Client: My target is bacterial phosphoribosylglycinamide formyltransferase: MKIAVLISGTGSNLKALIDAQKNREFKSEIVLVLSNKDAKGLEYAREAGISWAIIKTDEEMLQELESHSVDFIVLAGYLKKISSKILDKYENRIINIHPSLLPKYGGRGFYGLSVHEAVFKNKDRESGVTVHYVNEKVDGGEIILQEKIDISKCNSPVEIRDEVLKIEHSILKKAIAKIEEEI

My starting minibinder is: QSLYEKLGFTYEEAYEIYKIYLKDFEEAMKLFAKRLKKKGAKVEYNDDLEDELYDLAEYVEDALQ

A model of the two together, with the target as the first chain:
Amino acid sequence: MKIAVLISGTGSNLKALIDAQKNREFKSEIVLVLSNKDAKGLEYAREAGISWAIIKTDEEMLQELESHSVDFIVLAGYLKKISSKILDKYENRIINIHPSLLPKYGGRGFYGLSVHEAVFKNKDRESGVTVHYVNEKVDGGEIILQEKIDISKCNSPVEIRDEVLKIEHSILKKAIAKIEEEI
Amino acid sequence: QSLYEKLGFTYEEAYEIYKIYLKDFEEAMKLFAKRLKKKGAKVEYNDDLEDELYDLAEYVEDALQ
């Protein structure tokens, strides 16, 4: 597969994927990195010699995706809603990573530390990461992989985030490898 | 460029909204909309406004690291 990775921030999951590609942990190639803004994580694409762009509109996104012959889209900390135009063209070819055990703590307002705040407030003993297909409902698509982590010893939302990050950087490459086996 | 940047939000103004965002997304949306209107922006409660609030939250989270 020719993969585009979409980011809005620091791009730690993008970095993990670039490293996994370099180590040949999956066969697909990251051919494009897109962001809605001048995100810090774009530096990882530049350093790796991967094509990148800042896009403002659906038309710009489609032009970039088509010009790089993208087969598959990975949302890795991308904050903007994916339009129905993009969803229709890439039906069943868009995946997202979310730092909770979906369907828990998904949907509106659950981005970044707010996820781990909710986990901590509710005194959950487990948290985790979910990789899923993207549809029109925020965090609503079919689950591909889900990994749990024991957080019963965490004393803050930041500690929960740090524990979840330990598995977050590894699950996305596993999901890509799993999808490659099915085609 | 994010809307909070265009309208010149200070870090303190952004942090005030972020504290609410962590606990009550709808209340954070209301406060954000109010502050945008005070700075002269037209505001609609839609997905674009939500995306702008996420941009603000990320800005504050990055600064706290």

Consultant: Every structure and binding outcome here is computed, not measured.

Client: Does Tyr21Gly strengthen or weaken the complex?

Consultant: It is predicted to weaken it. In the binder's second helix, Tyr21 hydrogen-bonds to the backbone of target Tyr111 and rests against target Ser114. Glycine can supply neither side-chain contact, and the variant has no reliable placement on the target.

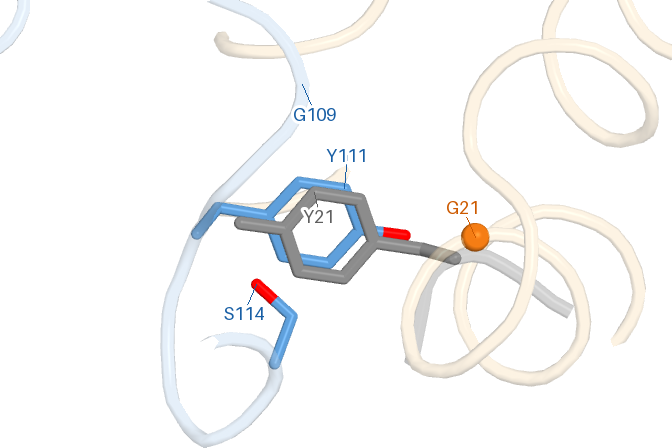
Tyr21Gly near target Gly109, Tyr111 and Ser114, with the old side chain gray, the new one orange and target residues blue. Here and below, any dashes link polar atoms that lie close in one sampled model; some don't hold up in repeat predictions, and the text doesn't count them.

Client: I'm considering Phe25Gln with Glu61Met. Does that bind better or worse?

Consultant: Much worse, by prediction. Phe25, in the third helix, lies against the target's Arg108 and Gly109. Glu61, in the fourth, touches target Leu113 and hydrogen-bonds to its backbone. The variant gives up both a flat ring and a hydrogen-bond acceptor, and either loss could explain its uncertain docking.

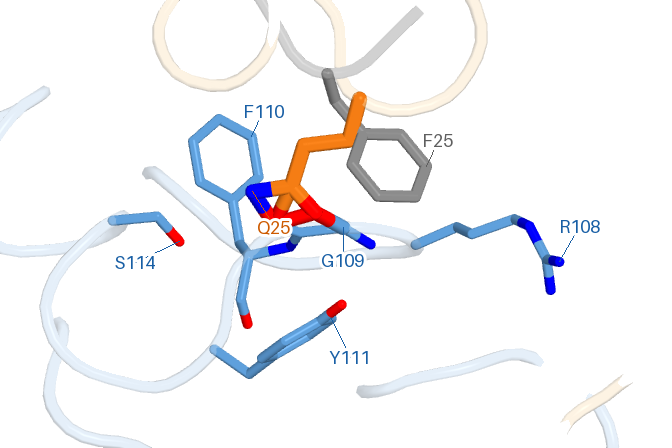
Phe25Gln beside target Arg108, Gly109 and Tyr111.

Client: Would ordering Phe25Ile with Glu58Leu give me a better binder?

Consultant: No, the models expect a far worse one, with no dependable binding position. Glu58, in the fourth helix, forms a salt bridge with target Lys37 and a hydrogen bond with target Tyr111. Leucine can make neither, and branched isoleucine may be a poor substitute for the ring at 25.

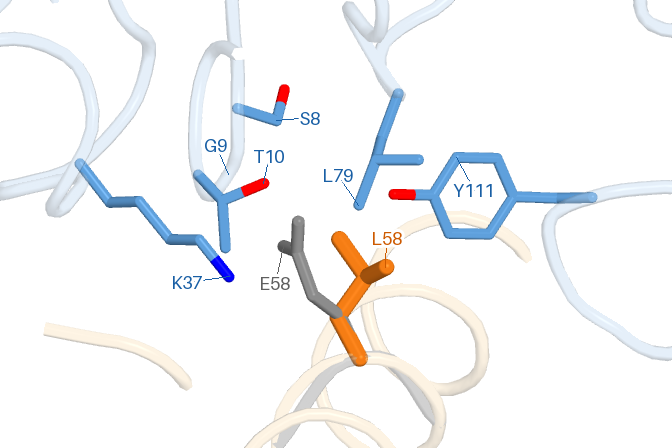
Glu58Leu overlaid on the earlier pose, near target Lys37 and Tyr111.

Client: How do Leu22Ile and Phe25Tyr together change binding?

Consultant: They erode predicted binding. Leu22, in the second helix, nestles against target Leu113, Ser114 and Glu117. Isoleucine branches closer to the backbone, while tyrosine adds a hydroxyl at 25. Shape may matter here, but the docking is too uncertain to single out either mutation.

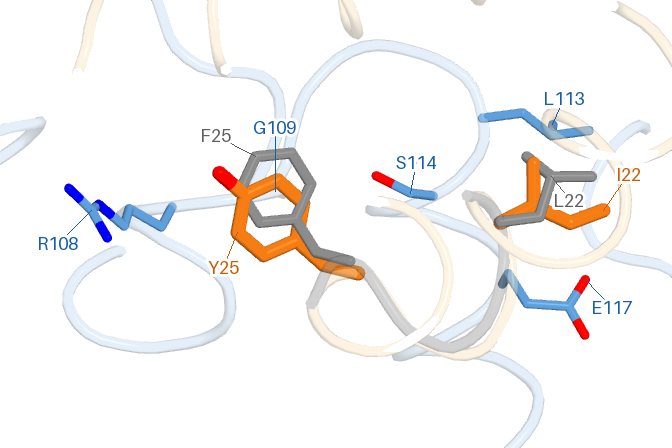
Leu22Ile and Phe25Tyr near target Arg108, Gly109, Leu113, Ser114 and Glu117.

Client: Tell me whether Asp48Glu with Asp51Glu gains or loses affinity.

Consultant: It gains predicted affinity and becomes the current lead. Both sit in the fourth helix, where position 48 has no lasting target contact before or after. Glu51 keeps the aspartate's contact with target Lys80 and adds a hydrogen bond to the backbone of target Lys81. Its extra reach plausibly helps, though this step doesn't separate the two mutations.

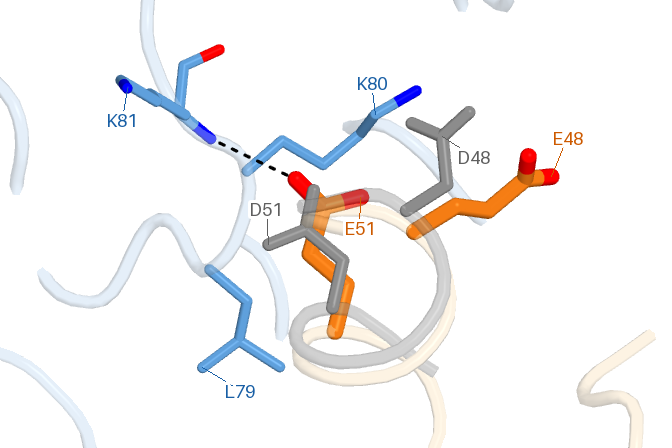
Asp51Glu and Asp48Glu, with target Leu79, Lys80 and Lys81.

Client: Do Glu51Ile and Glu58Pro strengthen or weaken that complex?

Consultant: They weaken it sharply in the models, leaving no settled arrangement. Isoleucine cannot make the hydrogen bond to target Lys81. Proline removes the charge paired with target Lys37 and may also distort the binder's helix.

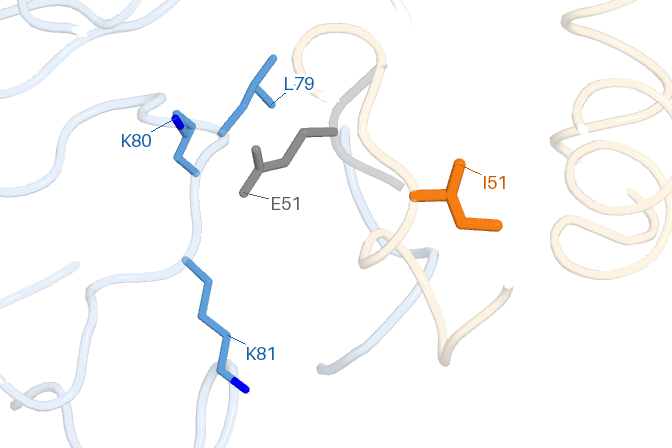
Glu51Ile overlaid on the earlier pose, beside target Leu79, Lys80 and Lys81.

Client: Does Glu58Arg with Glu61Lys bind better or worse than the current lead?

Consultant: Far worse, going by the prediction, and its placement is unclear. Glu58 pairs with target Lys37, and Glu61 lies against target Gly112 and Leu113, accepting a backbone hydrogen bond from the latter. Reversing both charges probably introduces repulsion and forfeits that bond.

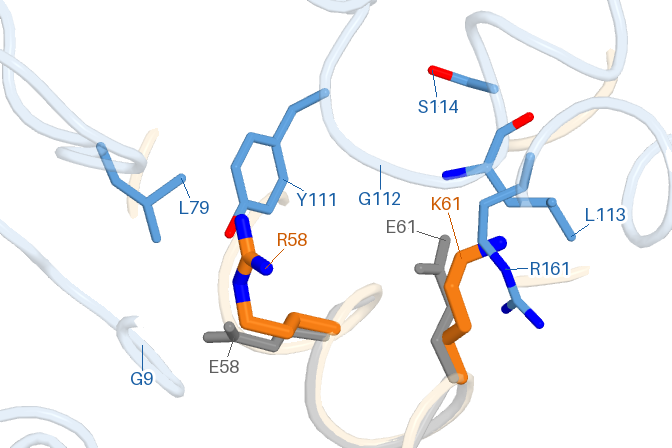
Glu61Lys and Glu58Arg overlaid on the earlier pose, near target Tyr111, Gly112, Leu113 and Arg161.

Client: Would Tyr21Thr give me a better binder?

Consultant: No, a much worse one is predicted, without a convincing fit. In the current lead, Tyr21 hydrogen-bonds to the backbone of both Gly109 and Tyr111 on the target. Threonine has a hydroxyl too, but is probably too short to deliver it there.

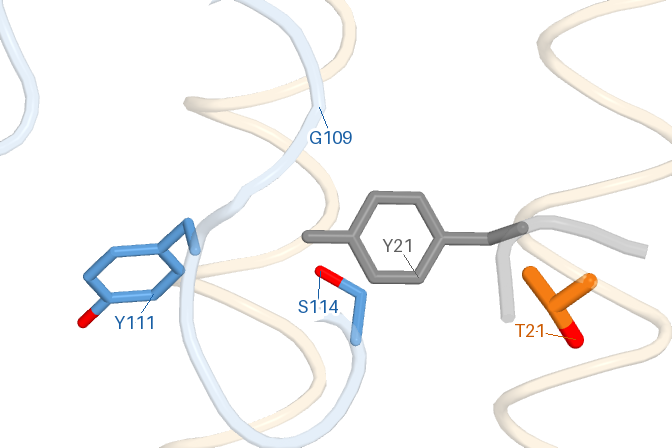
Tyr21Thr overlaid on the earlier pose, near target Gly109, Tyr111 and Ser114.

Client: Explain briefly what Tyr21Met with Phe25Asp does to binding.

Consultant: It severely erodes computed binding, and no clear docking emerges. Methionine lacks the hydroxyl that bonds to the target's loop. Aspartate might seem suited to target Arg108, but it sacrifices the broad face that Phe25 lays against that residue.

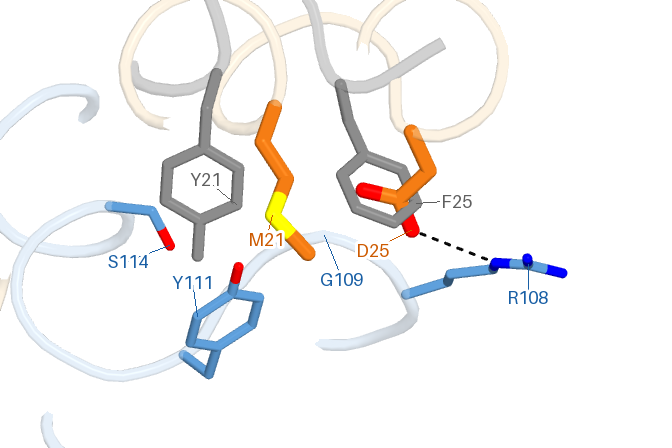
Tyr21Met and Phe25Asp near target Arg108, Gly109, Tyr111 and Ser114.

Client: Does Tyr21Phe with Glu51Asp gain or lose affinity?

Consultant: It loses a great deal of predicted affinity, and its position becomes uncertain. Position 21 keeps its ring but drops the hydroxyl, while 51 returns to the shorter acid. Both could cost hydrogen bonds to the target's backbone.

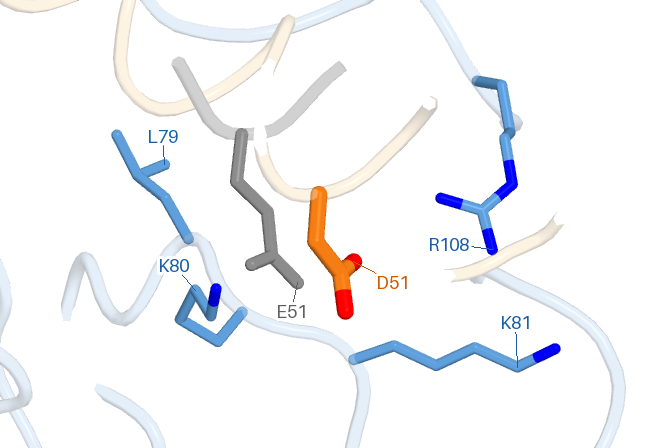
Glu51Asp with target Leu79, Lys80, Lys81 and Arg108.

Client: Does Tyr11Phe strengthen or weaken the complex?

Consultant: It strengthens the modelled complex and becomes the current lead. Neither side chain at this second-helix position makes steady contact with the target. Elsewhere, binder Tyr21, Asp55 and Glu58 gain contacts with target Gly109, Leu79 and Gly9, respectively. The benefit looks indirect, perhaps a small shift in how the helices sit.

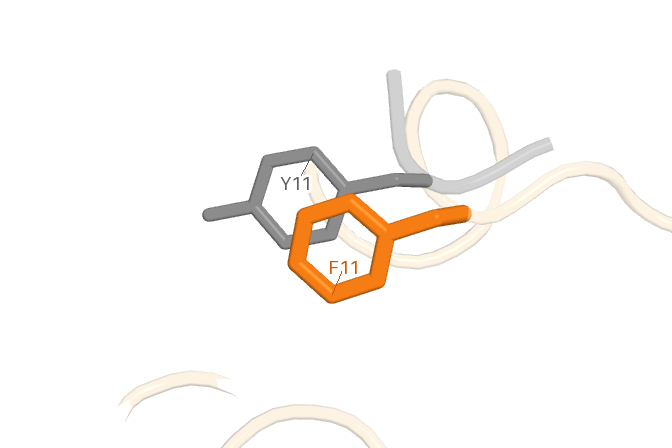
Tyr11Phe, with no target residue close enough to be drawn.

Client: I'm weighing Ser2Thr with Tyr18His. Is that better or worse?

Consultant: Better; predicted binding improves, so this is now the current lead. Position 2, in a loop, has no regular target contact either way. Tyr18, in the second helix, only grazes target Leu113, and histidine makes no lasting contact. Binder Tyr21 even loses its packing against target Gly109 and a hydrogen bond to target Ser114. The contacts don't explain this gain.

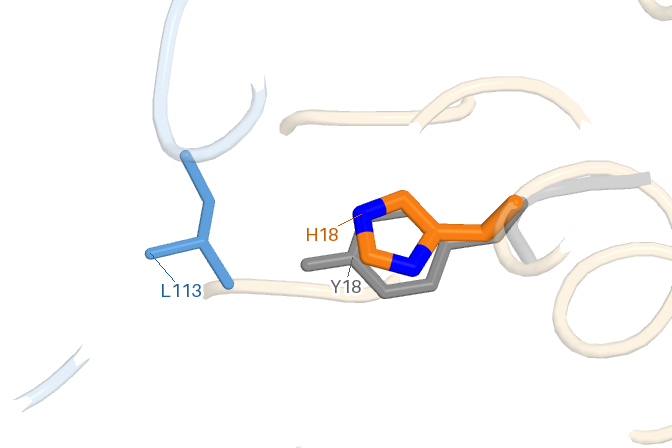
Tyr18His near target Leu113.

Client: Would ordering Leu22Asn with Phe25Glu improve on that?

Consultant: No, it is expected to bind far worse, with no trustworthy placement. Leu22 covers the target's Leu113 region, and Phe25 covers its Arg108 and Gly109. Polar replacements probably give up too much of that nonpolar packing.

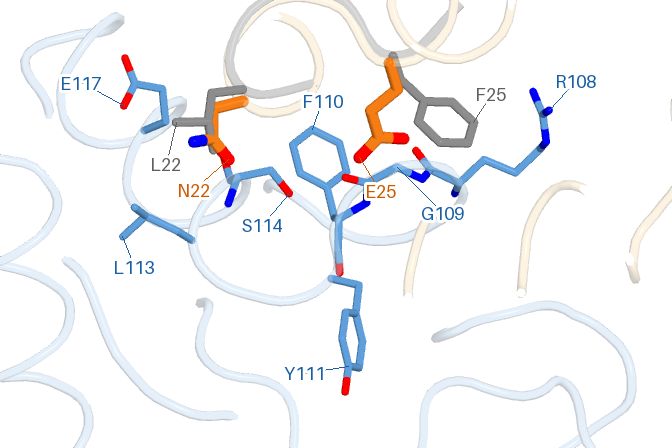
Phe25Glu and Leu22Asn overlaid on the earlier pose, near target Arg108, Gly109, Leu113 and Glu117.

Client: How does Tyr21Phe alone change binding?

Consultant: It erodes predicted binding heavily and leaves the docking unresolved. This step removes only the hydroxyl, which suggests that the hydrogen bonds to target Gly109 and Tyr111 are central and a ring alone is not enough.

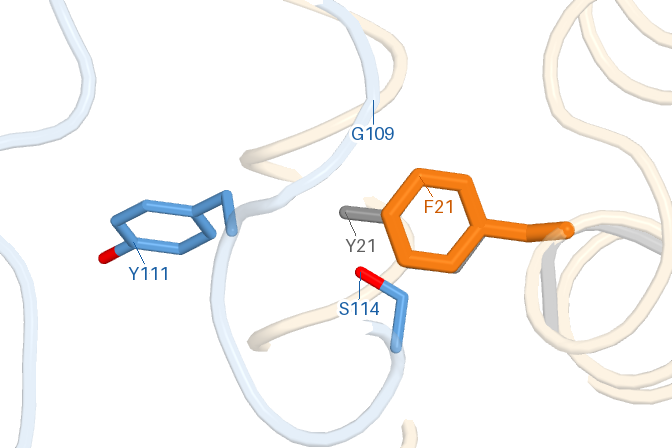
Tyr21Phe overlaid on the earlier pose, near target Gly109, Tyr111 and Ser114.

Client: Tell me whether Phe25Tyr with Glu51Pro gains or loses affinity.

Consultant: It loses substantially in the models. Tyr25 retains the contacts with target Arg108 and Gly109. Pro51 still touches target Lys80, but loses target Leu79 and the hydrogen bond to target Lys81.

The effects spread: target Arg108 trades its salt bridge with binder Glu26 for one with Asp47. Binder Asp55 and Glu58 lose packing against target Leu79 and Tyr111, respectively, though binder Tyr21 gains a hydrogen bond to target Ser114. Proline may be disturbing the fourth helix, but the tyrosine could contribute too.

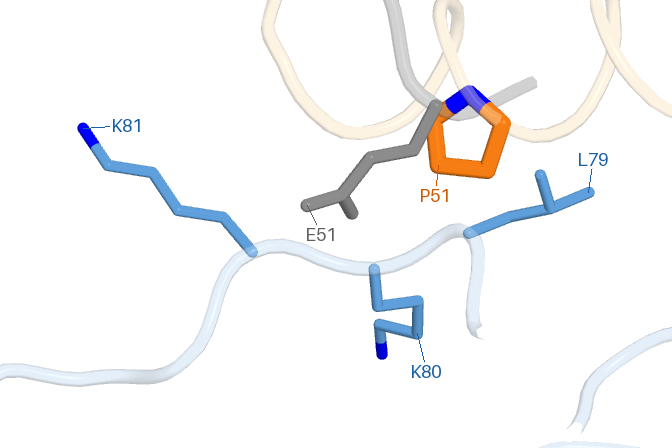
Glu51Pro beside target Leu79, Lys80 and Lys81.

Client: Does Asp62His strengthen or weaken the complex?

Consultant: It is predicted to weaken it greatly. Asp62, in the fourth helix, just brushes target Thr10. Histidine sits more fully against it, while binder Asp55 loses contact with target Leu79. Added bulk or lost charge may be responsible, but these small contact changes hardly explain so large a drop.

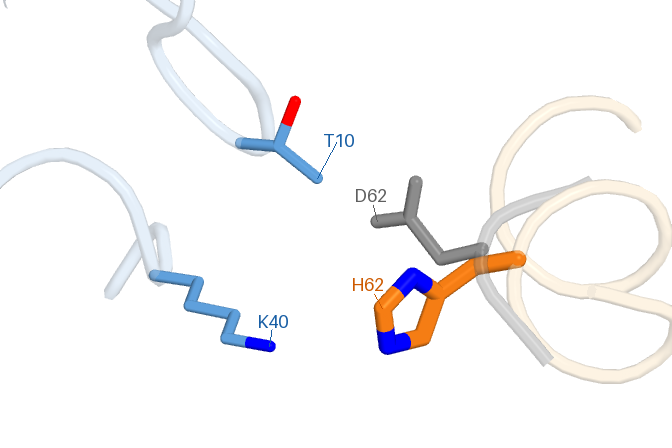
Asp62His near target Thr10 and Lys40.

Client: Does Glu50Asp bind better or worse than the current lead?

Consultant: Neither; predicted binding is about the same, and the lead keeps Glu50. Both acids at this fourth-helix position lie against target Arg108 and form a salt bridge with it, so charge seems to matter more than length. Binder Tyr21 loses its hydrogen bond to target Gly109 at no evident cost.

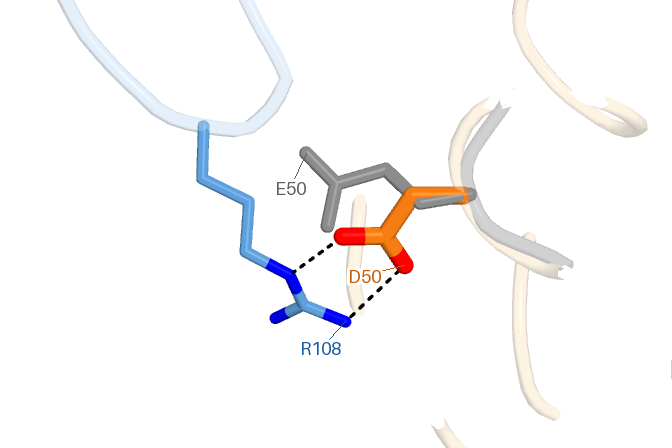
Glu50Asp beside target Arg108.

Client: Which design comes out best, and what does this target want?

Consultant: The best carries Ser2Thr, Tyr11Phe, Tyr18His, Asp48Glu and Asp51Glu. It has a confidently modelled interface and is predicted to bind far better than the starting design: QTLYEKLGFTFEEAYEIHKIYLKDFEEAMKLFAKRLKKKGAKVEYNDELEEELYDLAEYVEDALQ

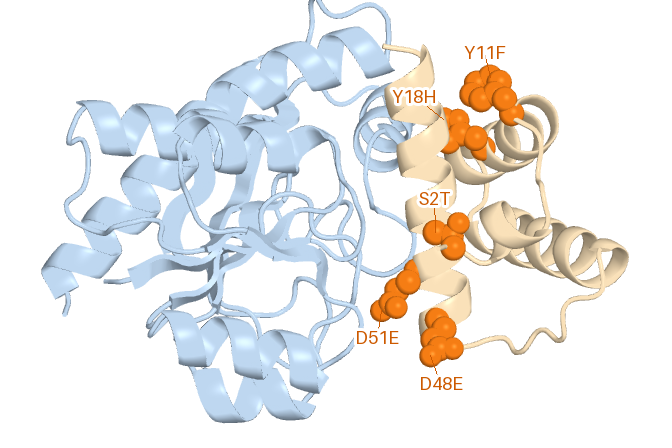
The whole final complex, with the target pale blue, the binder pale orange and side chains that differ from the start as orange spheres.

Consultant: The predictions favor a compact patch against the target's stretch from Arg108 to Glu117. Binder Tyr21 has the clearest support, offering a hydroxyl on a long ring to the target's backbone. Nonpolar Leu22 and aromatic Phe25 pack beside it, though both are changed only in paired mutations. Binder Tyr54, never varied, lies against target Leu79, Gly109 and Tyr111.

Around that patch, the predictions favor acids. Binder Glu26 and either acid at 50 pair with target Arg108, Asp47 with target Lys81, and Asp55 with target Lys37. Binder Glu51, Glu58 and Glu61 hydrogen-bond to target Lys81, Tyr111 and Leu113, respectively.

They argue against replacing Tyr21, putting histidine at 62, or combining mutations that make 22 and 25 polar, reverse the acids or put proline in the fourth helix. Positions away from the interface, such as 11, can also improve predicted binding.